# Sequence variants of a minibinder against a gamma-butyrobetaine hydroxylase-like domain

The target is a gamma-butyrobetaine hydroxylase-like N-terminal domain-containing protein from a Planctomycetota bacterium, and the binder is a helical protein of 91 residues.

Target sequence: MSTLVGLRRDGAAICFTWQDGVEACLMPRALRVVCPCAHCVSEVTGRRLLDPATVPDDLGLVDMQPVGNYAYRLLFDDGHDSGIFRLELLHEMSRAADGSAS

Starting binder: SKEPEAFKNFVDLANYAQEAIEKAEAEEEGEGEPYHFDPKDVEKVEKTYNELMKEAKKYEKKSPTIKSAKKILKELYAIYLKAAKEAMAAQ

Computed backbone of the complex, before any changes:
């Protein structure tokens, strides 16, 4: 499991730096469409309930709040604030965006 | 005012479970040495987990944050419990 060592905003993007050398900047929309909360993913079927076409390209992130040592709660400017993103998910998204295999 | 305390309690138990899982994963490459869980700690975690799940019923319809915290805690507890059961069976 890689440790998050850097977190900053760059315009609308959120930029992650990981101890294993992975670096990526993610747009809020990229995070929103994979939100793991029960409003976005069916607890019964595991299917994505959120239609990604409904999420605007210019979605903003209002805040990121640490949750323990394992996650961040993301607050989006569409009012969605129920998503808690585990560090493992954020790292996976960062690796995919970075194009590096670790 | 009890919702913020409930959220903190979910976070605290999830932190503990995550740390225990990490310790078990760090030793998974160790041939011949299983990770050990103290049965007293496992029992306390189970009791706390059950209490928190009961508490969640009071808030989850009104609090998407508690519902999200509950989901994460369930996932981490399942991994924790599997690791604990496997370790204790090897003793």
């Amino acid at each position: 499991m890689s440790t998050l060592v850097g977190l900053r905003r760059d315009g609308a993007a959120i930029c992650f730096t990981w101890q294993d050398g992975v670096e990526a900047c993610l747009m809020p929309r990229a995070l929103r469409v994979v939100c793991p909360c029960a409003h976005c993913v069916s607890e019964v079927t595991g299917r994505r309930l959120l239609d990604p076409a409904t999420v605007p390209d210019d979605l903003g992130l209002v805040d990121m709040q640490p949750v323990g040592n394992y996650a961040y709660r993301l607050l989006f400017d569409d009012g969605h604030d129920s998503g808690i993103f585990r560090l493992e998910l954020l790292h996976e998204m960062s690796r995919a965006a970075d194009g590096s295999a670790s | 005012s009890k919702e913020p305390e409930a959220f903190k309690n979910f976070v605290d138990l999830a932190n503990y479970a995550q740390e225990a899982i990490e310790k078990a994963e760090a030793e998974e490459e160790g041939e011949g040495e299983p990770y050990h869980f103290d049965p007293k700690d496992v029992e306390k975690v189970e009791k706390t987990y059950n209490e928190l799940m009961k508490e969640a019923k009071k808030y989850e319809k009104k609090s998407p944050t508690i519902k999200s915290a509950k989901k994460i805690l369930k996932e981490l507890y399942a991994i924790y419990l599997k690791a604990a059961k496997e370790a204790m069976a090897a003793q």

The site on the target includes strand residues V67, Y70, R73, I84 and R86, along with E88 in a helix. Its loops contribute M1, P36 to H39, E43, G68, N69 and S82. All structures and effects described here are computed rather than measured, with each effect based on a model's assessment of the predicted interface.

Each candidate is compared with the parent, the best design so far. The first parent is the starting binder, which cannot be placed reliably on the target. Residues belong to the binder unless marked as the target's.

1. F7L/E22R gives a predicted loss. In helix 1, an aromatic ring becomes a smaller aliphatic group and a negative charge becomes positive. Neither design has a dependable position on the target, so contacts cannot explain the result.

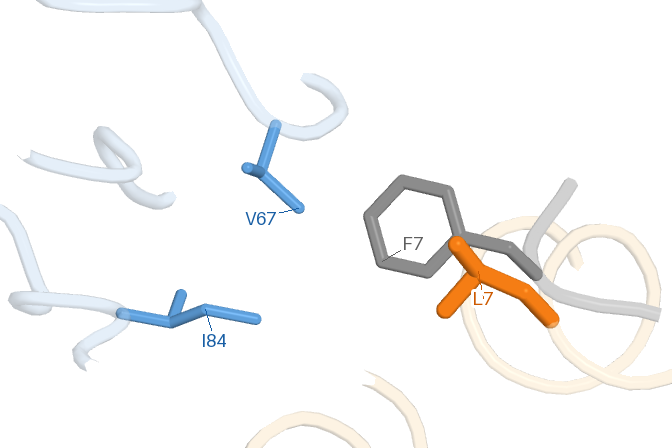
F7L with target V67 and I84; close-ups show the old side chain in gray, the new one in orange and target residues in blue. These views use one predicted model apiece and draw its polar contacts as dashes; the text follows the consensus of the predictions, so the two can differ.

2. A14L/A69K is expected to hurt. Small alanines give way to leucine in helix 1 and lysine in helix 3. The added bulk may be hard to accommodate, but the binding mode remains undefined.

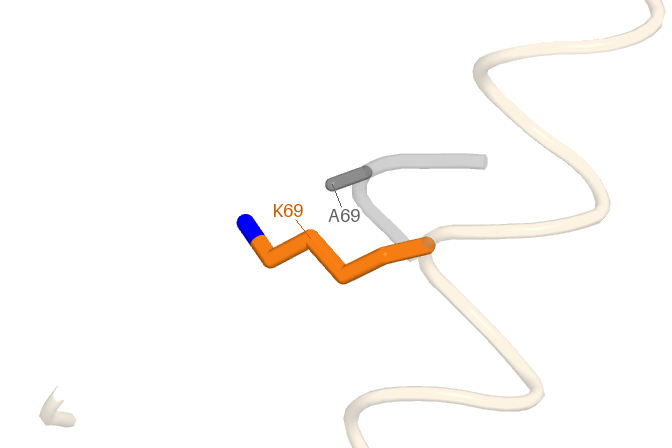
A69K, with the old binder laid onto the new pose and no target residue close enough to draw.

3. S68M/L76I is predicted to be neutral, and the parent is kept. Both mutations lie in helix 3, where one replaces a hydroxyl with a long nonpolar chain and the other moves a branch point toward the backbone. The binder's placement is still uncertain.

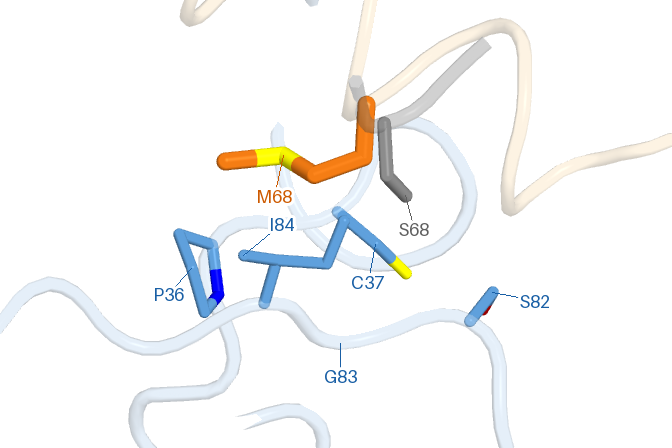
S68M with target P36, C37, S82, G83 and I84.

4. F10W/K71R is predicted to destabilize the complex. The mutations enlarge an aromatic ring in helix 1 and exchange one positive group for another in helix 3. No trustworthy contacts emerge to show which matters.

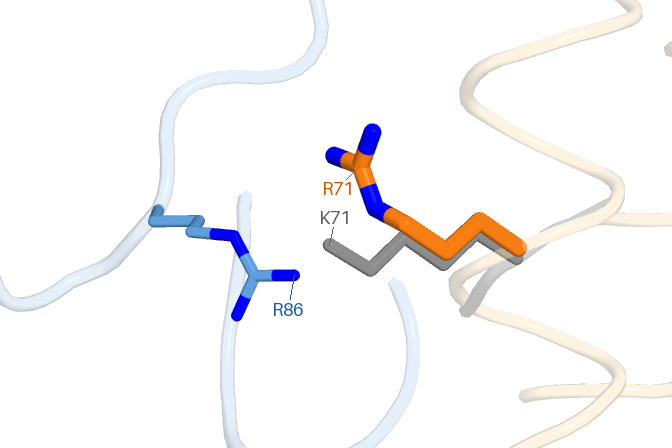
K71R with target R86, the old binder laid onto the new pose.

5. T65D/S68Q is predicted to be deleterious. Two small hydroxyl-bearing residues in helix 3 become an acid and a longer amide. Without a settled orientation, the cause stays open.

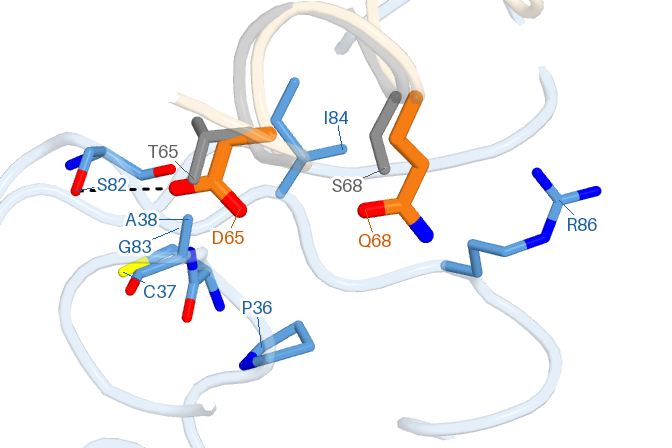
T65D and S68Q in an overlay, with target P36 to A38, S82 to I84, and R86.

6. N15L/P64E brings a predicted loss. Helix 1 gives up an amide capable of hydrogen bonding, and helix 3 trades a rigid proline for a flexible acid. The modelled complex is again too uncertain to interpret.

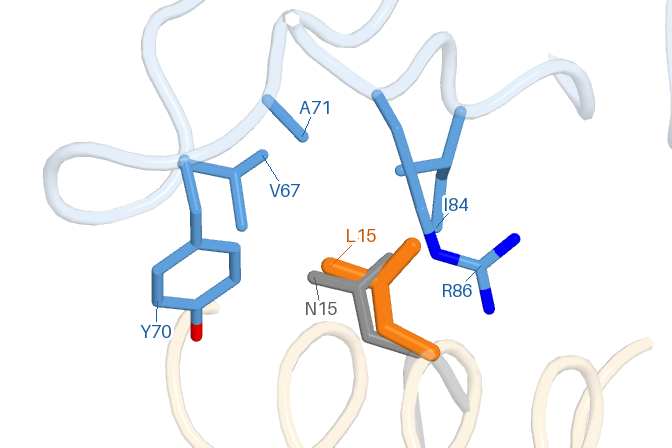
N15L in an overlay, with target V67, Y70, A71, I84 and R86.

7. F10I/A14G produces a large predicted gain and becomes the parent. The binder now takes a well-defined position, with I10 and G14 of helix 1 each grazing target Y70. Both residues are smaller than those they replace, which suggests that the helix needs clearance for the tyrosine ring. Glycine usually costs helix stability, but it lets a neighboring surface approach closely. This candidate alone cannot divide the credit between the mutations.

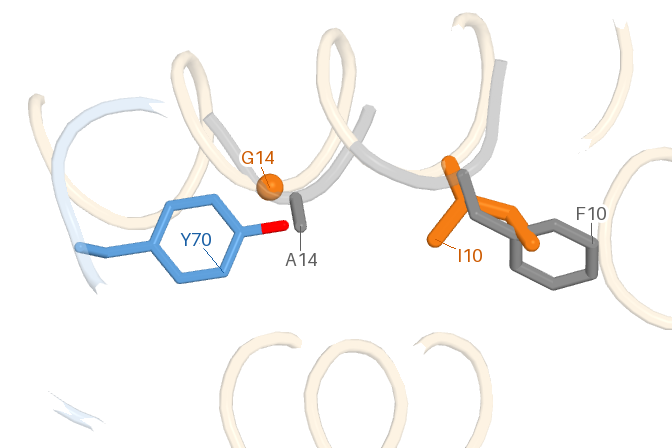
F10I and A14G with target Y70.

8. G14A/S68D is expected to hurt badly. In the parent, G14 lies at the edge of target Y70, while S68 hydrogen bonds to the backbone of target S82 and rests against target I84. With a methyl group restored at one position and a charge added at the other, the defined binding mode disappears. Either change could contribute.

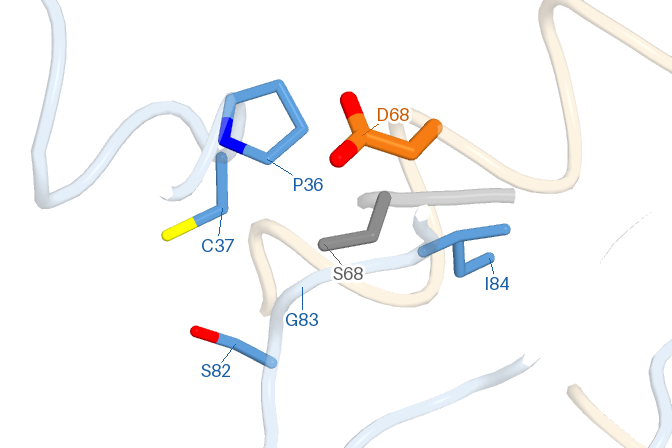
S68D with target P36, C37, S82, G83 and I84.

9. E22A/S68D gives a predicted loss. Shortening E22 in helix 1 removes its packing against target M1. D68 leaves the serine's partners, target S82 and I84, to lie against target C37 and hydrogen bond to the backbone of target A38. These new contacts apparently do not make up for those given up.

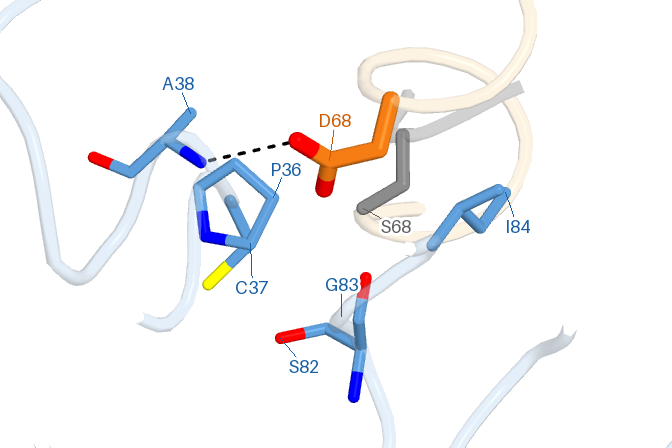
S68D with target P36 to A38 and S82 to I84.

10. S68F/I79Y is predicted to be strongly deleterious. Helix 3 acquires two aromatic rings, one replacing the serine bonded to target S82 and the other an isoleucine that brushes target R86. The binder can no longer be placed reliably, perhaps because of crowding or the missing hydroxyl.

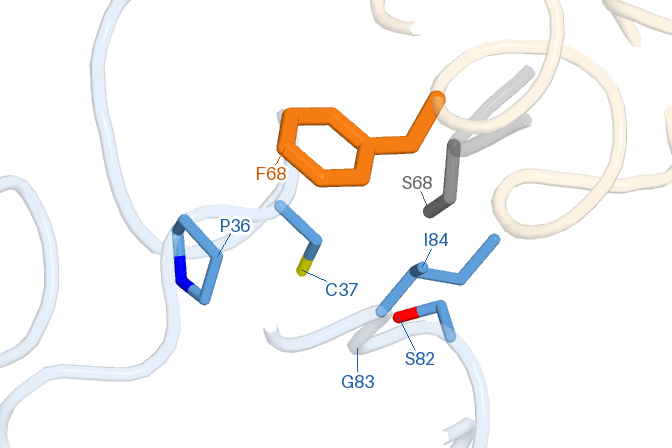
S68F with target P36, C37, S82, G83 and I84.

11. E25S/A69D leads to a large predicted loss. The parent's contacts here are light, E25 of helix 1 with target M1 and A69 with target I84, yet the candidate has no clear binding mode. A carboxylate beside nonpolar target I84 could be costly to desolvate, although E25S may also play a part.

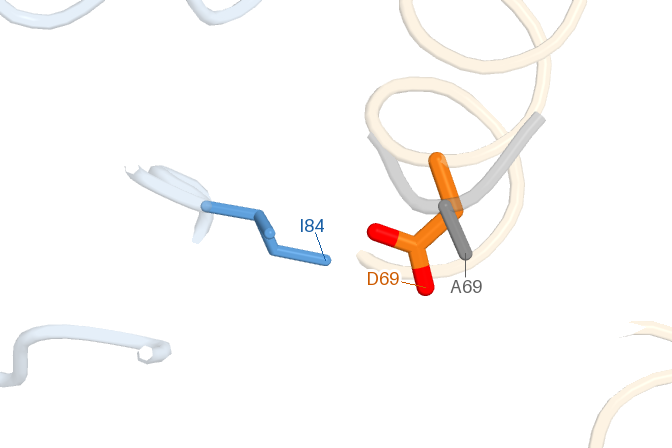
A69D with target I84, the variant laid onto the parent's pose.

12. G14A/T48N is predicted to destabilize the complex greatly. Position 48, in helix 2, has no persistent target contact before or after, so G14A is the likelier cause. A14 presses against target Y70, which glycine only skims, and V11 also comes to pack on that ring. More contact need not mean a better fit: the methyl group may keep the helix from seating as it does in the parent.

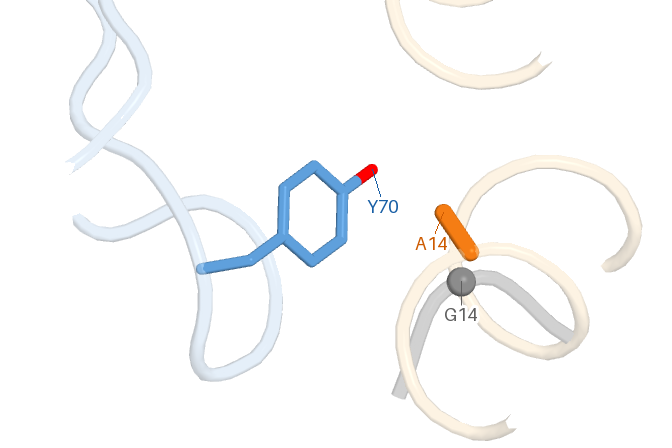
G14A with target Y70.

13. G14A/P64K gives a large predicted loss. Alanine returns beside target Y70, and lysine replaces a proline in glancing contact with target H39 and S82. The binder's orientation becomes uncertain. This fits a need for glycine at position 14 and says little about lysine alone.

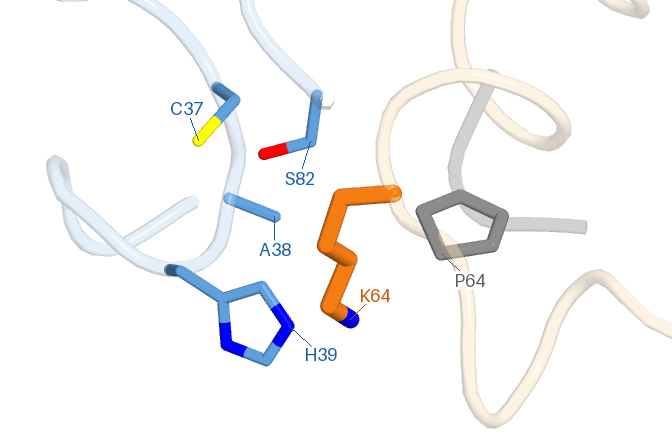
P64K with target C37, A38, H39 and S82.

14. E22G/S68N is expected to hurt severely. It removes the side chain lying against target M1 and enlarges the one that meets target S82 and I84, leaving no dependable placement. Glycine may loosen helix 1, and asparagine, though polar, may not reproduce serine's hydrogen bond geometry.

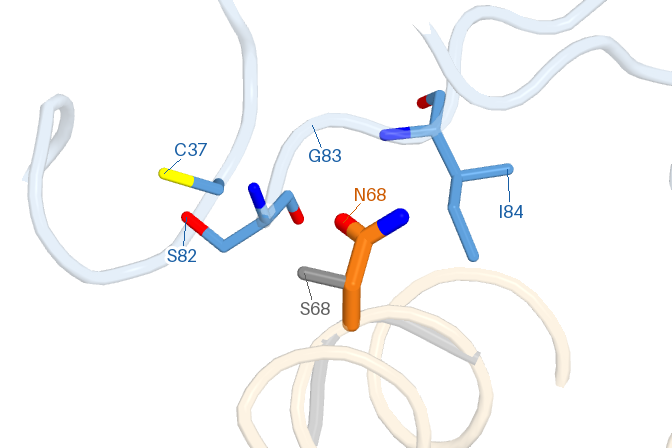
S68N with target C37, S82, G83 and I84, the variant laid onto the parent's pose.

15. G14A/E22Q is predicted to be highly deleterious. A14 again packs against target Y70, Q22 fails to keep the contact with target M1, and E19 gains a hydrogen bond to target N69. G14A fares poorly with every partner mutation tried, which strengthens the inference that even a methyl group is too much here.

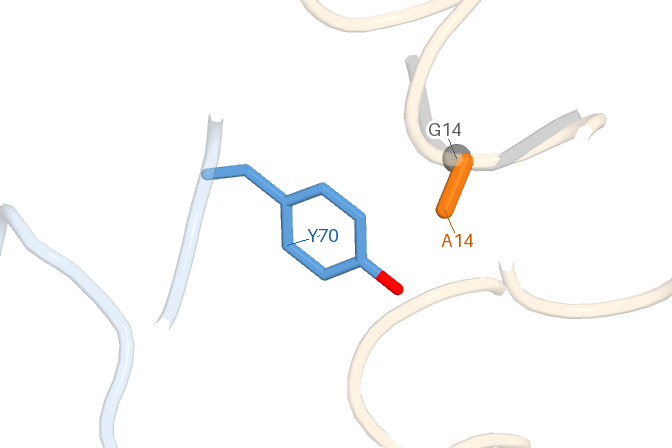
G14A beside target Y70.

16. T65Q/I79E is predicted to stabilize the complex and becomes the parent. Position 65 packs against target R73 as either threonine or glutamine. At position 79, marginal contact with target R86 becomes a salt bridge, which plausibly outweighs repulsion from nearby target E88. Elsewhere in helix 3, P64 now settles against target S82 and L76 against target R86.

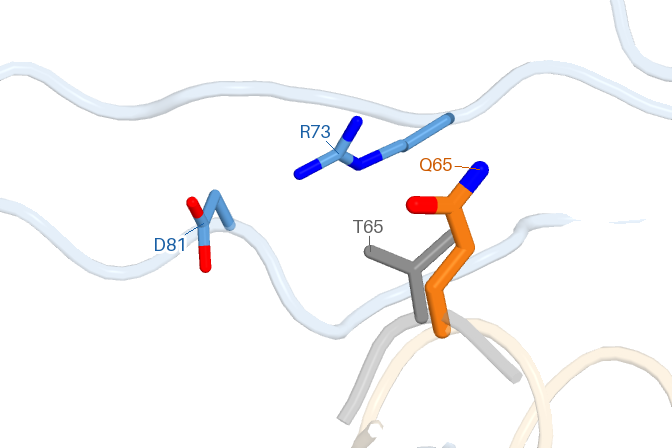
T65Q with target R73 and D81.

17. V42I/Q65T is predicted to be neutral, so the parent keeps V42 and Q65. Position 42 in helix 2 makes no lasting target contact in either form, T65 still meets target R73, and F7 gains packing against target V67. Since restoring threonine changes little, I79E probably accounts for the preceding gain.

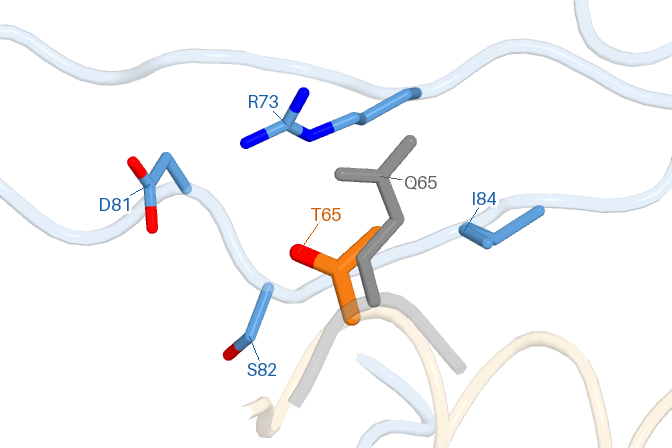
Q65T with target R73, D81, S82 and I84.

18. N15D/S68D results in a predicted loss. D15 keeps the asparagine's packing against target G68, N69 and Y70 and a hydrogen bond to the backbone of target N69. D68 again shifts from target S82 and I84 to target C37 and A38, while P64 loses its packing against target S82 and K67 its packing against target E43. The altered contacts point toward S68D, though the charge at position 15 may also carry a cost.

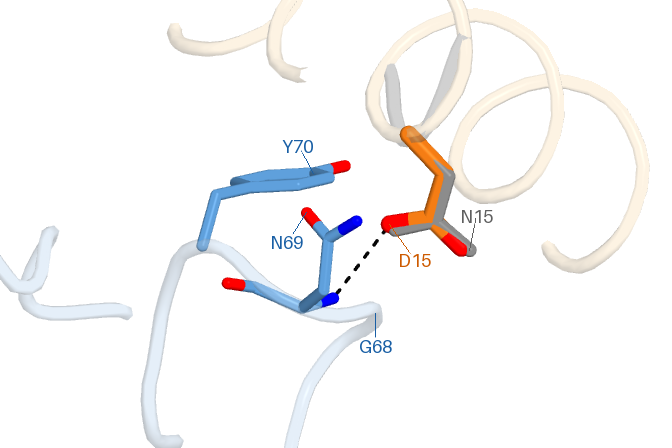
N15D with target G68, N69 and Y70.

The best design is candidate 16, which carries F10I/A14G/T65Q/I79E and represents a large predicted gain over the start.

Final binder: SKEPEAFKNIVDLGNYAQEAIEKAEAEEEGEGEPYHFDPKDVEKVEKTYNELMKEAKKYEKKSPQIKSAKKILKELYAEYLKAAKEAMAAQ

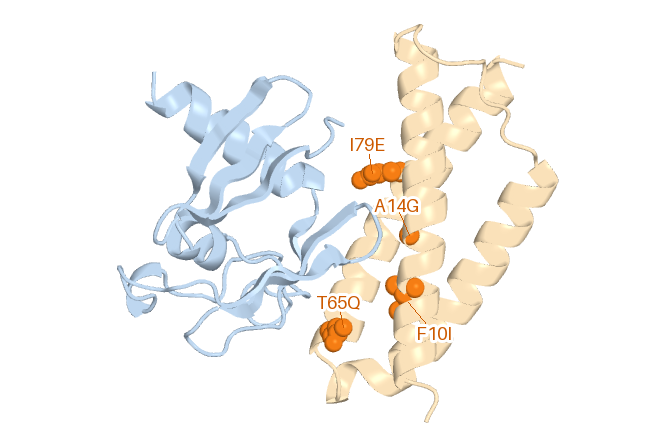
The final complex, with the target in pale blue, the binder in pale orange and side chains that differ from the start as orange spheres.

The predictions favor a binder that meets this target with helices 1 and 3 and leaves room for target Y70. On helix 1, that means glycine at position 14, accompanied by isoleucine at 10, whose separate contribution is untested. N15 and Q18 pack against the tyrosine, and nonpolar V11 covers target V67. Polar N15 and E25 hydrogen bond to the backbone at target N69 and M1, respectively.

On helix 3, the favored arrangement has a small hydroxyl residue, S68, bonded to the backbone of target S82, with aliphatic I72 and L76 against target Y70 and R86. Charges complement the site: E75 and E79 pair with target R86, and K67 with target E43. K71 hydrogen bonds to the backbone of target P36, P64 rests on target S82, and either glutamine or threonine serves at position 65.

The clearest thing to avoid is added bulk at position 14. The predictions also discourage replacing S68 with an acid, amide or aromatic residue, placing a charge at 69, or giving up E22, although each of these cautions rests on paired mutations.